# A nanobody against a bacterial response regulatory domain

A tryptophan, set on a strand between acidic residues and an arginine-bearing helix, marks the binding site on this target, a bacterial response regulatory domain-containing protein. The binder is a 118-residue nanobody.

Target sequence: MAKKIMVVDDDPDIVEYLVSIFKERGYATCSASGGEAAMEIMEREKPDLLTLDLEMPDEWGPRFYRKFSQKPEFKDLPVVVISGLAGIHLAIRKAIATVNKPFEPTQVLSIVEGAIGAP

Starting nanobody: EVQLVESGGGLVQPGGSLTLSCAASGSSISDFDTAWYRQAPGKKRELVAGIVDEVVTLYMDSVKGRFTISRDNAKNSVYLQMNSLRAEDTAVYYCAAADEDSIRFDYWGQGTLVTVSS

In silico complex, binder last:
């Protein structure tokens, strides 16, 4: 079974882009445009890694992270934060990496492979 | 429920400074995470700065080092100190608050306009 990466970002172009690079590498994917939808999709799809954009217009990303990471099934879920926010490492201390926007696709792939291995 | 009213916007020259204030009423601002957002014409609303768990501050990269968010619980207010203003900082600035149980900012002020122009 291919390892599954979930992409959470409100920008549909970013979602399409990341999904495309992960699929091209052989990973399975799922996605959500916001944290509320993401919660339901995470429970159904059970991803192996989450990429999370914190710059969503109506949602508070640190609070979303706190809510899902307190659940036993997700407490150890690897999270890669994709953000243009300074100070984020203090708010989401268990993220395995923080990637600034703009980002290079090979940077994201390298982090994901390092965290969960090959597809 | 909390009501938020922003003030302090106005016209300022590039390189200038402004302090935005956000007065809360109806509830103690200490019960919420708080943030400043801005929206320029034709652009989506974007997070400028936020306070998590009363002590952790976040800033968008383009304002880091120039803007400072703070909160004064005794005055039930949130502030945004803006220094070294640039034309691209022109926007309507909104104060927002998120309940401890919510991942959304459910409470918003009406906004205060900041114009940076020579």
């Amino acid at each position: 079974m291919a390892k599954k990466i979930m992409v959470v970002d409100d920008d549909p172009d970013i979602v399409e882009y990341l999904v495309s690079i992960f699929k091209e590498r052989g990973y399975a994917t799922c996605s959500a445009s916001g944290g509320e939808a993401a919660m339901e999709i995470m429970e159904r799809e059970k991803p192996d890694l989450l990429t999370l954009d914190l710059e969503m217009p109506d949602e508070w990303g640190p609070r979303f992270y706190r809510k899902f990471s307190q659940k036993p099934e997700f407490k150890d879920l690897p999270v890669v934060v994709i953000s243009g926010l300074a100070g984020i490492h203090l708010a989401i201390r268990k993220a395995i990496a923080t990637v600034n926007k703009p980002f290079e696709p090979t940077q994201v792939l390298s982090i994901v492979e390092g965290a969960i291995g090959a597809p | 429920e909390v009501q938020l009213v922003e003030s302090g916007g106005g016209l300022v020259q590039p390189g200038g400074s402004l302090t935005l204030s956000c007065a809360a009423s109806g509830s103690s601002i200490s019960d919420f995470d708080t943030a400043w957002y801005r929206q320029a014409p034709g652009k989506k609303r974007e997070l400028v700065a936020g306070i998590v768990d009363e002590v952790v501050t976040l800033y968008m990269d383009s304002v880091k080092g120039r803007f400072t968010i703070s909160r004064d619980n005794a005055k039930n207010s949130v502030y945004l100190q803006m220094n070294s203003l640039r034309a691209e900082d022109t926007a309507v600035y909104y104060c927002a608050a998120a309940d401890e149980d919510s991942i959304r900012f459910d409470y918003w002020g009406q906004g205060t306009l900041v114009t940076v122009s020579s």

The structures and binding effects described here, however plausible, are computed rather than measured. Numbering runs sequentially along each chain and follows no antibody scheme.

The tryptophan is target W60, initially surrounded by binder D33, L47, V52, L58 and F105. Every substitution is in the binder, and each variant is built from and compared with the incumbent, the best design so far.

## V52->Y/E100->F

In CDR2, V52 rests against target W60 and P62; in CDR3, E100 has a backbone hydrogen bond to target R63. Is V52->Y/E100->F expected to reduce binding?

Prediction: No, it increases it, and the variant becomes the incumbent. Y52 additionally reaches target R63 and A91, while F100 lies against R63. The rings plausibly cover more of the arginine, though neither can be credited alone.

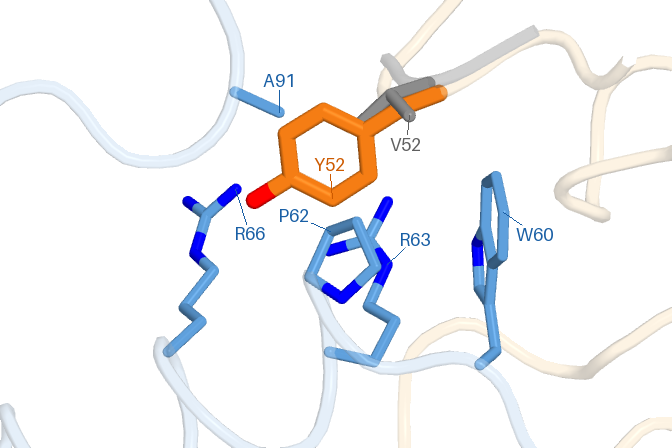
V52->Y beside target W60, P62, R63 and A91, with the old side chain gray, the new one orange and target residues blue. Throughout, dashed lines are the polar contacts of just the one model drawn; the text follows the consensus of the predictions, so the two can differ.

## Y52->W/L58->F

Y52 touches target W60, P62, R63 and A91, and CDR2's L58 touches target W60, G87 and I88. Is Y52->W/L58->F worth pursuing for binding?

Prediction: No, modelled binding is far worse, and no reliable complex emerges. The larger rings may crowd target W60.

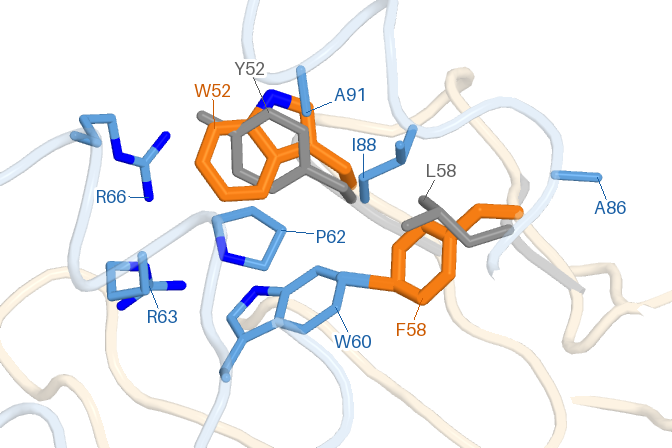
Y52->W/L58->F among target W60, P62, R63 and I88.

## D33->Y/F100->E

In CDR1, D33 hydrogen-bonds to target W60 and forms a salt bridge with target R63, which F100 also touches. Is D33->Y/F100->E predicted to strengthen or weaken binding?

Prediction: It weakens it greatly, leaving the pose uncertain. The starting design accommodates E100, so losing the aspartate is the likelier cause.

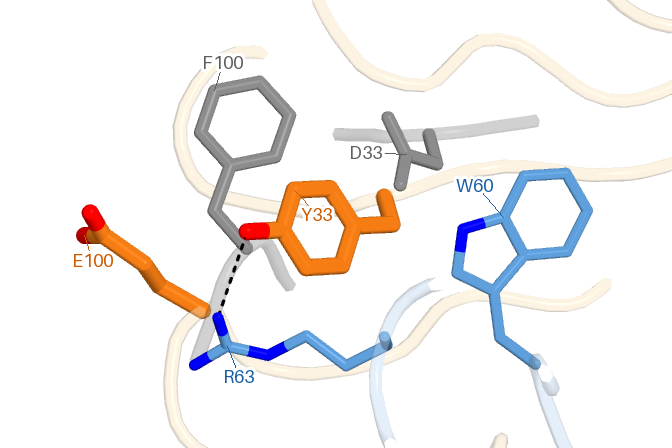
D33->Y/F100->E with target W60 and R63.

## Y52->T/S102->G

Y52 spans target W60, P62, R63 and A91, whereas CDR3's S102 only grazes R63. Is Y52->T/S102->G expected to reduce binding?

Prediction: Yes, sharply. T52 hardly reaches target W60 and R66, and binder R104 loses its salt bridge to target E59. Lost ring contact probably matters, though glycine may also loosen CDR3.

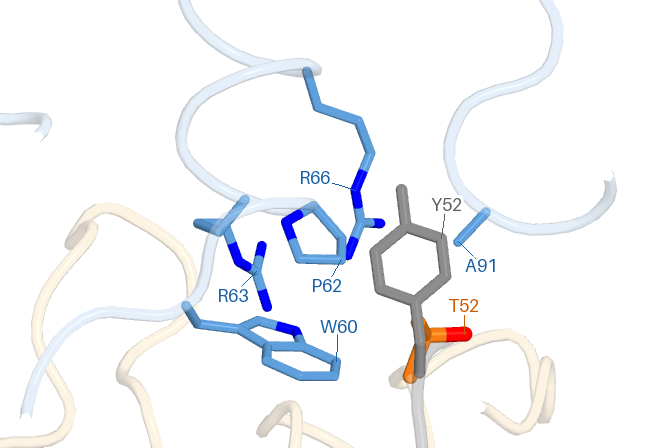
Y52->T with target W60, P62, R63, R66 and A91.

## I103->T

In CDR3, I103 contacts target G35, E36, R63 and F64, and its backbone hydrogen-bonds to that of target W60. Is I103->T worth pursuing for binding?

Prediction: Yes, modelled binding improves, making this the incumbent. T103 keeps only the backbone bond and target F64, while binder Y37 and K44 settle against target D58 and P57, respectively. A smaller, polar side chain may better suit the surroundings of acidic target E36.

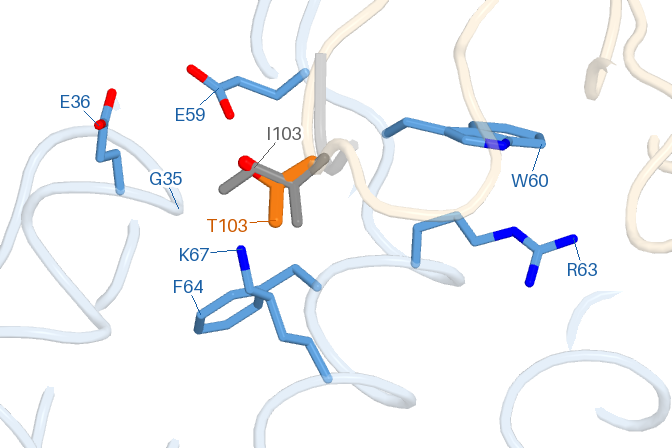
I103->T near target G35, E36, W60 and F64.

## D33->W/L58->V

D33 engages target W60 and R63, and L58 meets target W60, G87 and I88. Is D33->W/L58->V predicted to strengthen or weaken binding?

Prediction: It weakens it severely, with no dependable pose. Removing a charge partner while shortening the leucine may undo the enclosure of target W60.

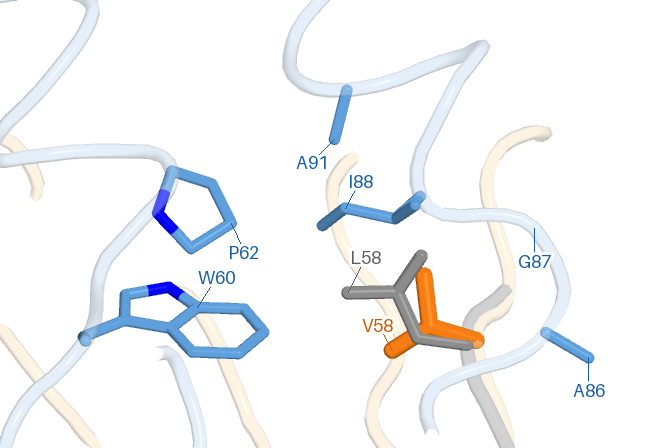
L58->V, laid onto the earlier design's pose, with target W60, G87 and I88.

## L58->I/A98->E

L58 lies against target W60, G87 and I88; CDR3's A98 just brushes W60. Is L58->I/A98->E expected to reduce binding?

Prediction: Yes, greatly, and the binder cannot be placed confidently. Either isoleucine's different branching or a charge beside the tryptophan could be responsible.

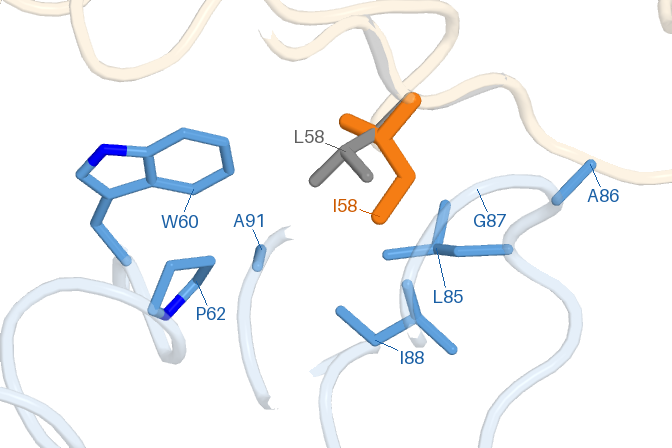
L58->I, laid onto the earlier design's pose, with target W60, G87 and I88.

## Y52->W/D53->E

Besides its ring contacts, Y52 now hydrogen-bonds to target R66. Its neighbour D53 forms salt bridges with target R63 and R66. Is Y52->W/D53->E worth pursuing for binding?

Prediction: No, modelled binding is much worse. W52 retains the ring contacts but lacks the hydrogen bond, and E53 pairs only with target R66. The arginines seem to need precisely placed polar partners.

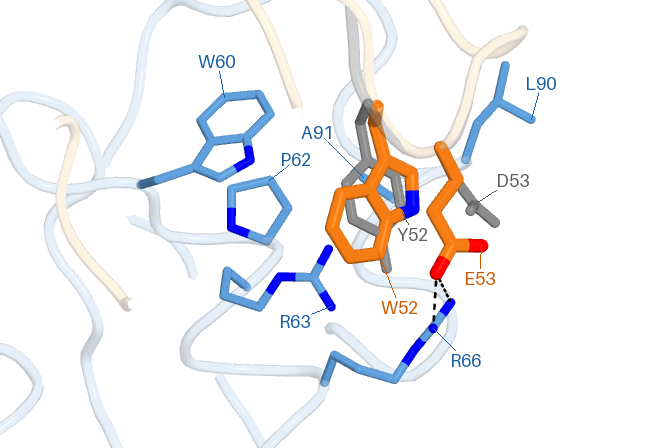
Y52->W/D53->E with target W60, R63 and R66.

## Y52->I/L58->I

Y52 and L58 both border target W60, reaching target P62 and I88, respectively. Is Y52->I/L58->I predicted to strengthen or weaken binding?

Prediction: It weakens it greatly, and no trustworthy arrangement results. Isoleucine branches close to the backbone and may fit poorly at either position.

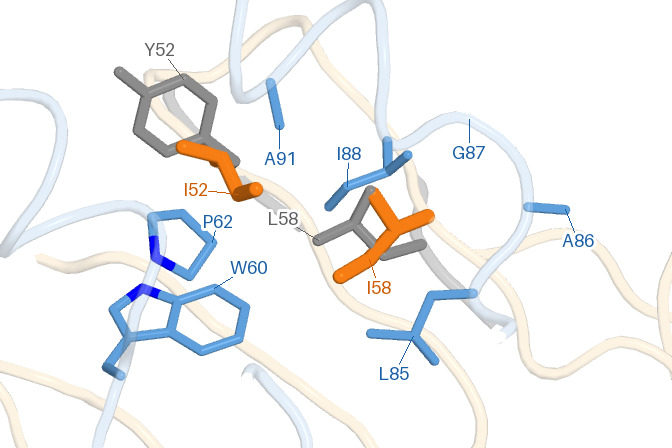
Y52->I/L58->I around target W60, P62 and I88.

## A98->G

A98 makes only marginal contact with target W60. Is A98->G expected to reduce binding?

Prediction: Yes, drastically, leaving the complex unresolved. So faint a contact does not explain the loss; perhaps glycine makes the base of CDR3 too flexible.

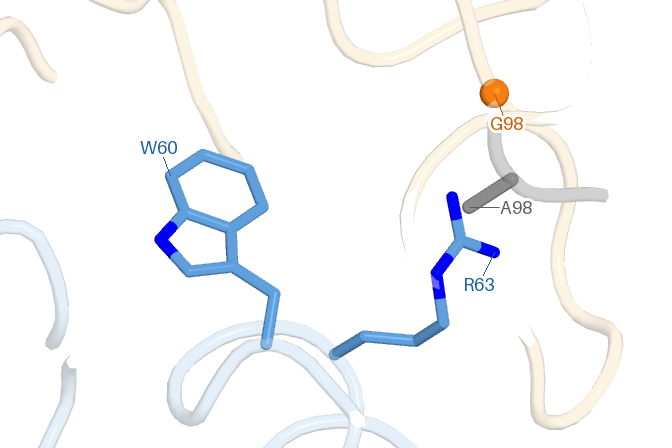
A98->G near target W60 and R63.

## F100->E/R104->H

F100 leans on target R63, and CDR3's R104 forms salt bridges with target D58 and E59. Is F100->E/R104->H worth pursuing for binding?

Prediction: No, computed binding is far worse. E100 offers target R63 a backbone hydrogen bond, and H104 merely skims target D58, E59 and W60. Shorter and mostly neutral, histidine is probably a poor partner for the acids, though losing F100 may contribute.

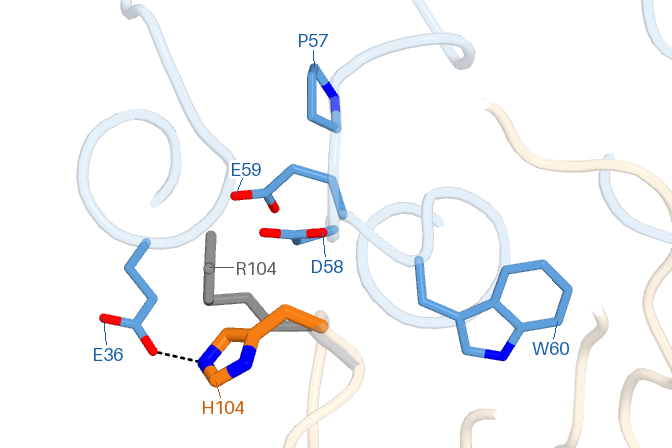
R104->H with target D58, E59 and W60.

## D53->Y

D53 pairs with target R63 and R66. Is D53->Y predicted to strengthen or weaken binding?

Prediction: It weakens it greatly. Y53 rests against target R66, but the salt bridges disappear. This lone substitution suggests that ring contact cannot replace negative charge here.

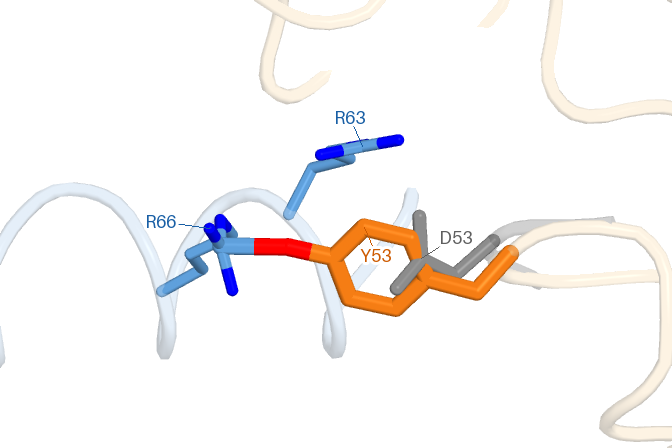
D53->Y beside target R63 and R66.

## V56->I/T57->L

In CDR2, V56 touches target L90, and T57 grazes target A86 and G87. Is V56->I/T57->L expected to reduce binding?

Prediction: No, it increases it, and both substitutions enter the incumbent. I56 reaches target A91 as well as L90, while L57 remains peripheral. Fuller coverage of this hydrophobic patch is a plausible reason, although the substitutions are not tested separately.

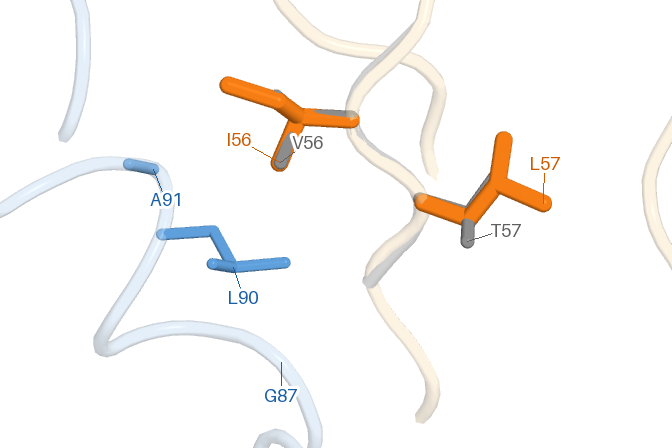
V56->I/T57->L with target G87, L90 and A91.

## I56->V/A98->L

I56 covers target L90 and A91, and A98 sits at the fringe of target W60. Is I56->V/A98->L worth pursuing for binding?

Prediction: No, modelled binding is far worse, without a credible pose. Earlier incumbents tolerate V56, which points to leucine's bulk at position 98.

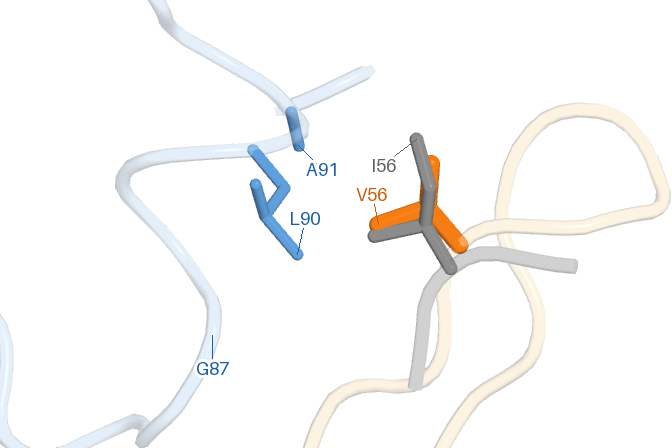
I56->V with target G87, L90 and A91.

## L57->I/F100->R

L57 scarcely meets target A86 and G87, while F100 lies along target R63. Is L57->I/F100->R predicted to strengthen or weaken binding?

Prediction: It weakens it. I57 stays peripheral, and R100 still contacts target R63 but brings positive charges together. Repulsion is the likely cost.

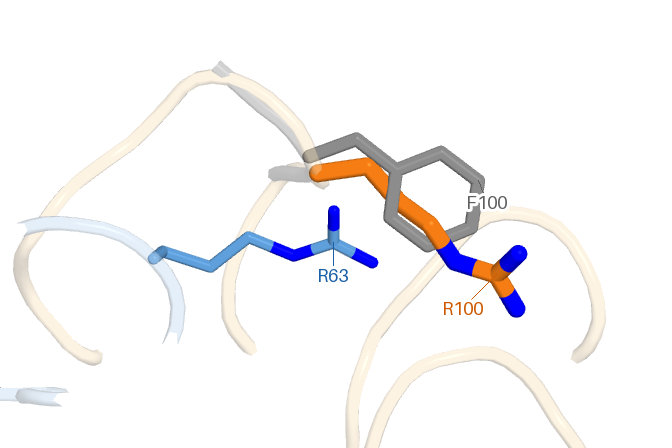
F100->R beside target R63.

## T103->I

T103 touches target F64 and shares a backbone hydrogen bond with target W60. Is T103->I expected to reduce binding?

Prediction: Yes, it reduces it. I103 keeps those interactions and regains target G35 and E36. The preference for threonine therefore holds in both directions, possibly because covering a glutamate with hydrocarbon deprives it of water.

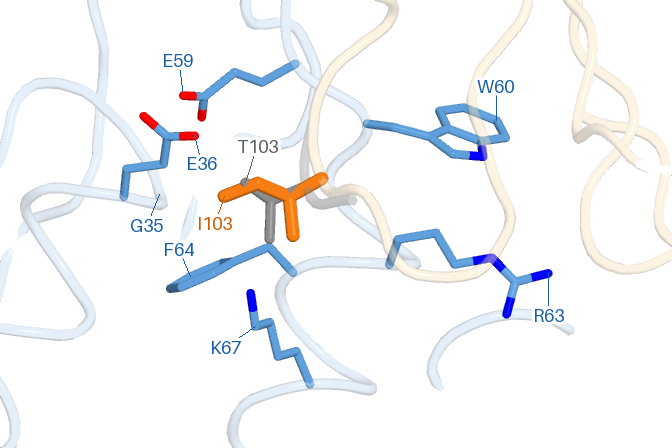
T103->I near target G35, E36, W60 and F64.

## Y52->I/S102->G

Y52 fits against target W60, P62, R63 and A91; S102 lightly brushes R63. Is Y52->I/S102->G worth pursuing for binding?

Prediction: No, computed binding is much worse and the placement is unreliable. Every replacement of Y52 so far fares badly, suggesting that tyrosine matters, but each comes with another substitution.

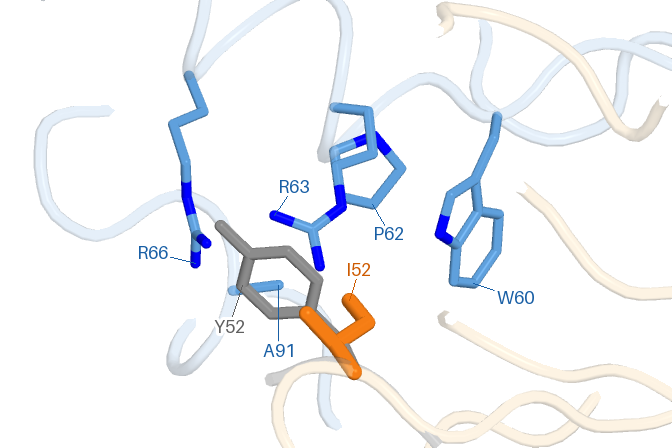
Y52->I with target W60, P62, R63 and A91.

## I51->W/T103->D

CDR2's I51 hardly contacts target W60, while T103 bonds to W60's backbone and touches target F64. Is I51->W/T103->D predicted to strengthen or weaken binding?

Prediction: It weakens it severely, yielding no convincing complex. Aspartate may be repelled by target E36 and E59, or the bulky tryptophan may distort CDR2.

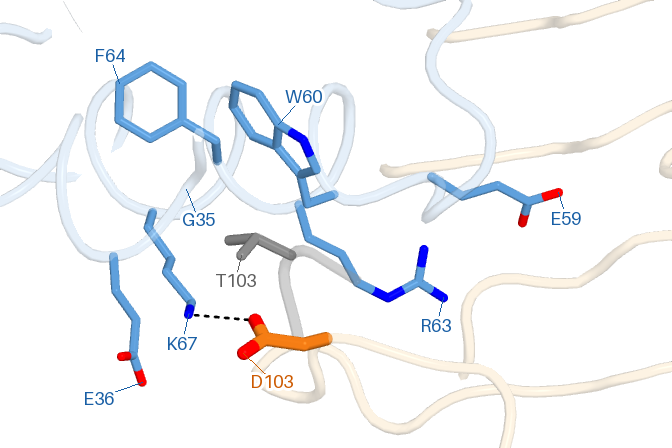
T103->D among target E36, E59, W60 and F64.

## F105->Y

In CDR3, F105 presses against target W60 and shares a backbone hydrogen bond with target D58. Is F105->Y expected to reduce binding?

Prediction: Yes, greatly, and no pose is dependable enough to show why. The added hydroxyl may lack room or a hydrogen-bonding partner.

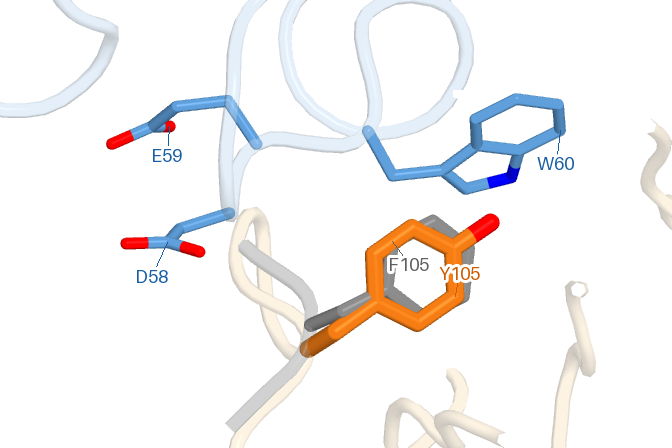
F105->Y beside target D58, E59 and W60.

## V52->Y/V56->I/T57->L/E100->F/I103->T

The last incumbent, carrying these substitutions, is the best design overall. Its predicted binding is far better than the starting nanobody's, with moderate confidence in the modelled interface.

Final sequence: EVQLVESGGGLVQPGGSLTLSCAASGSSISDFDTAWYRQAPGKKRELVAGIYDEVILLYMDSVKGRFTISRDNAKNSVYLQMNSLRAEDTAVYYCAAADFDSTRFDYWGQGTLVTVSS

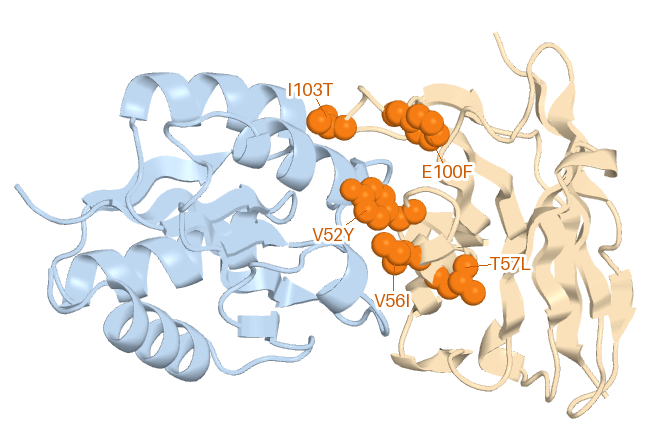
The whole final complex, with the target pale blue, the binder pale orange and side chains that differ from the start as orange spheres.

The predictions favor a close fit around target W60, supplied by binder D33, Y52, L58 and F105, with alanine kept at 98. They also favor matched charges: binder D33 and D53 for target R63, D53 for target R66, R104 for target D58 and E59. Framework K44 and R45, never varied, pair with target D10 and D58.

Further out, the favored binder has an aromatic ring at 100, a small neutral polar residue at 103, and hydrophobic I56, together with L57, near target L90 and A91. Backbone hydrogen bonds from binder Y59, D61, T103 and F105 complete the interface.

The predictions argue most directly against tyrosine at binder position 53 or 105, glycine at 98 and isoleucine at 103. Paired substitutions also caution against bulk at 98, positive charge at 100, and replacing D33, Y52, L58 or R104.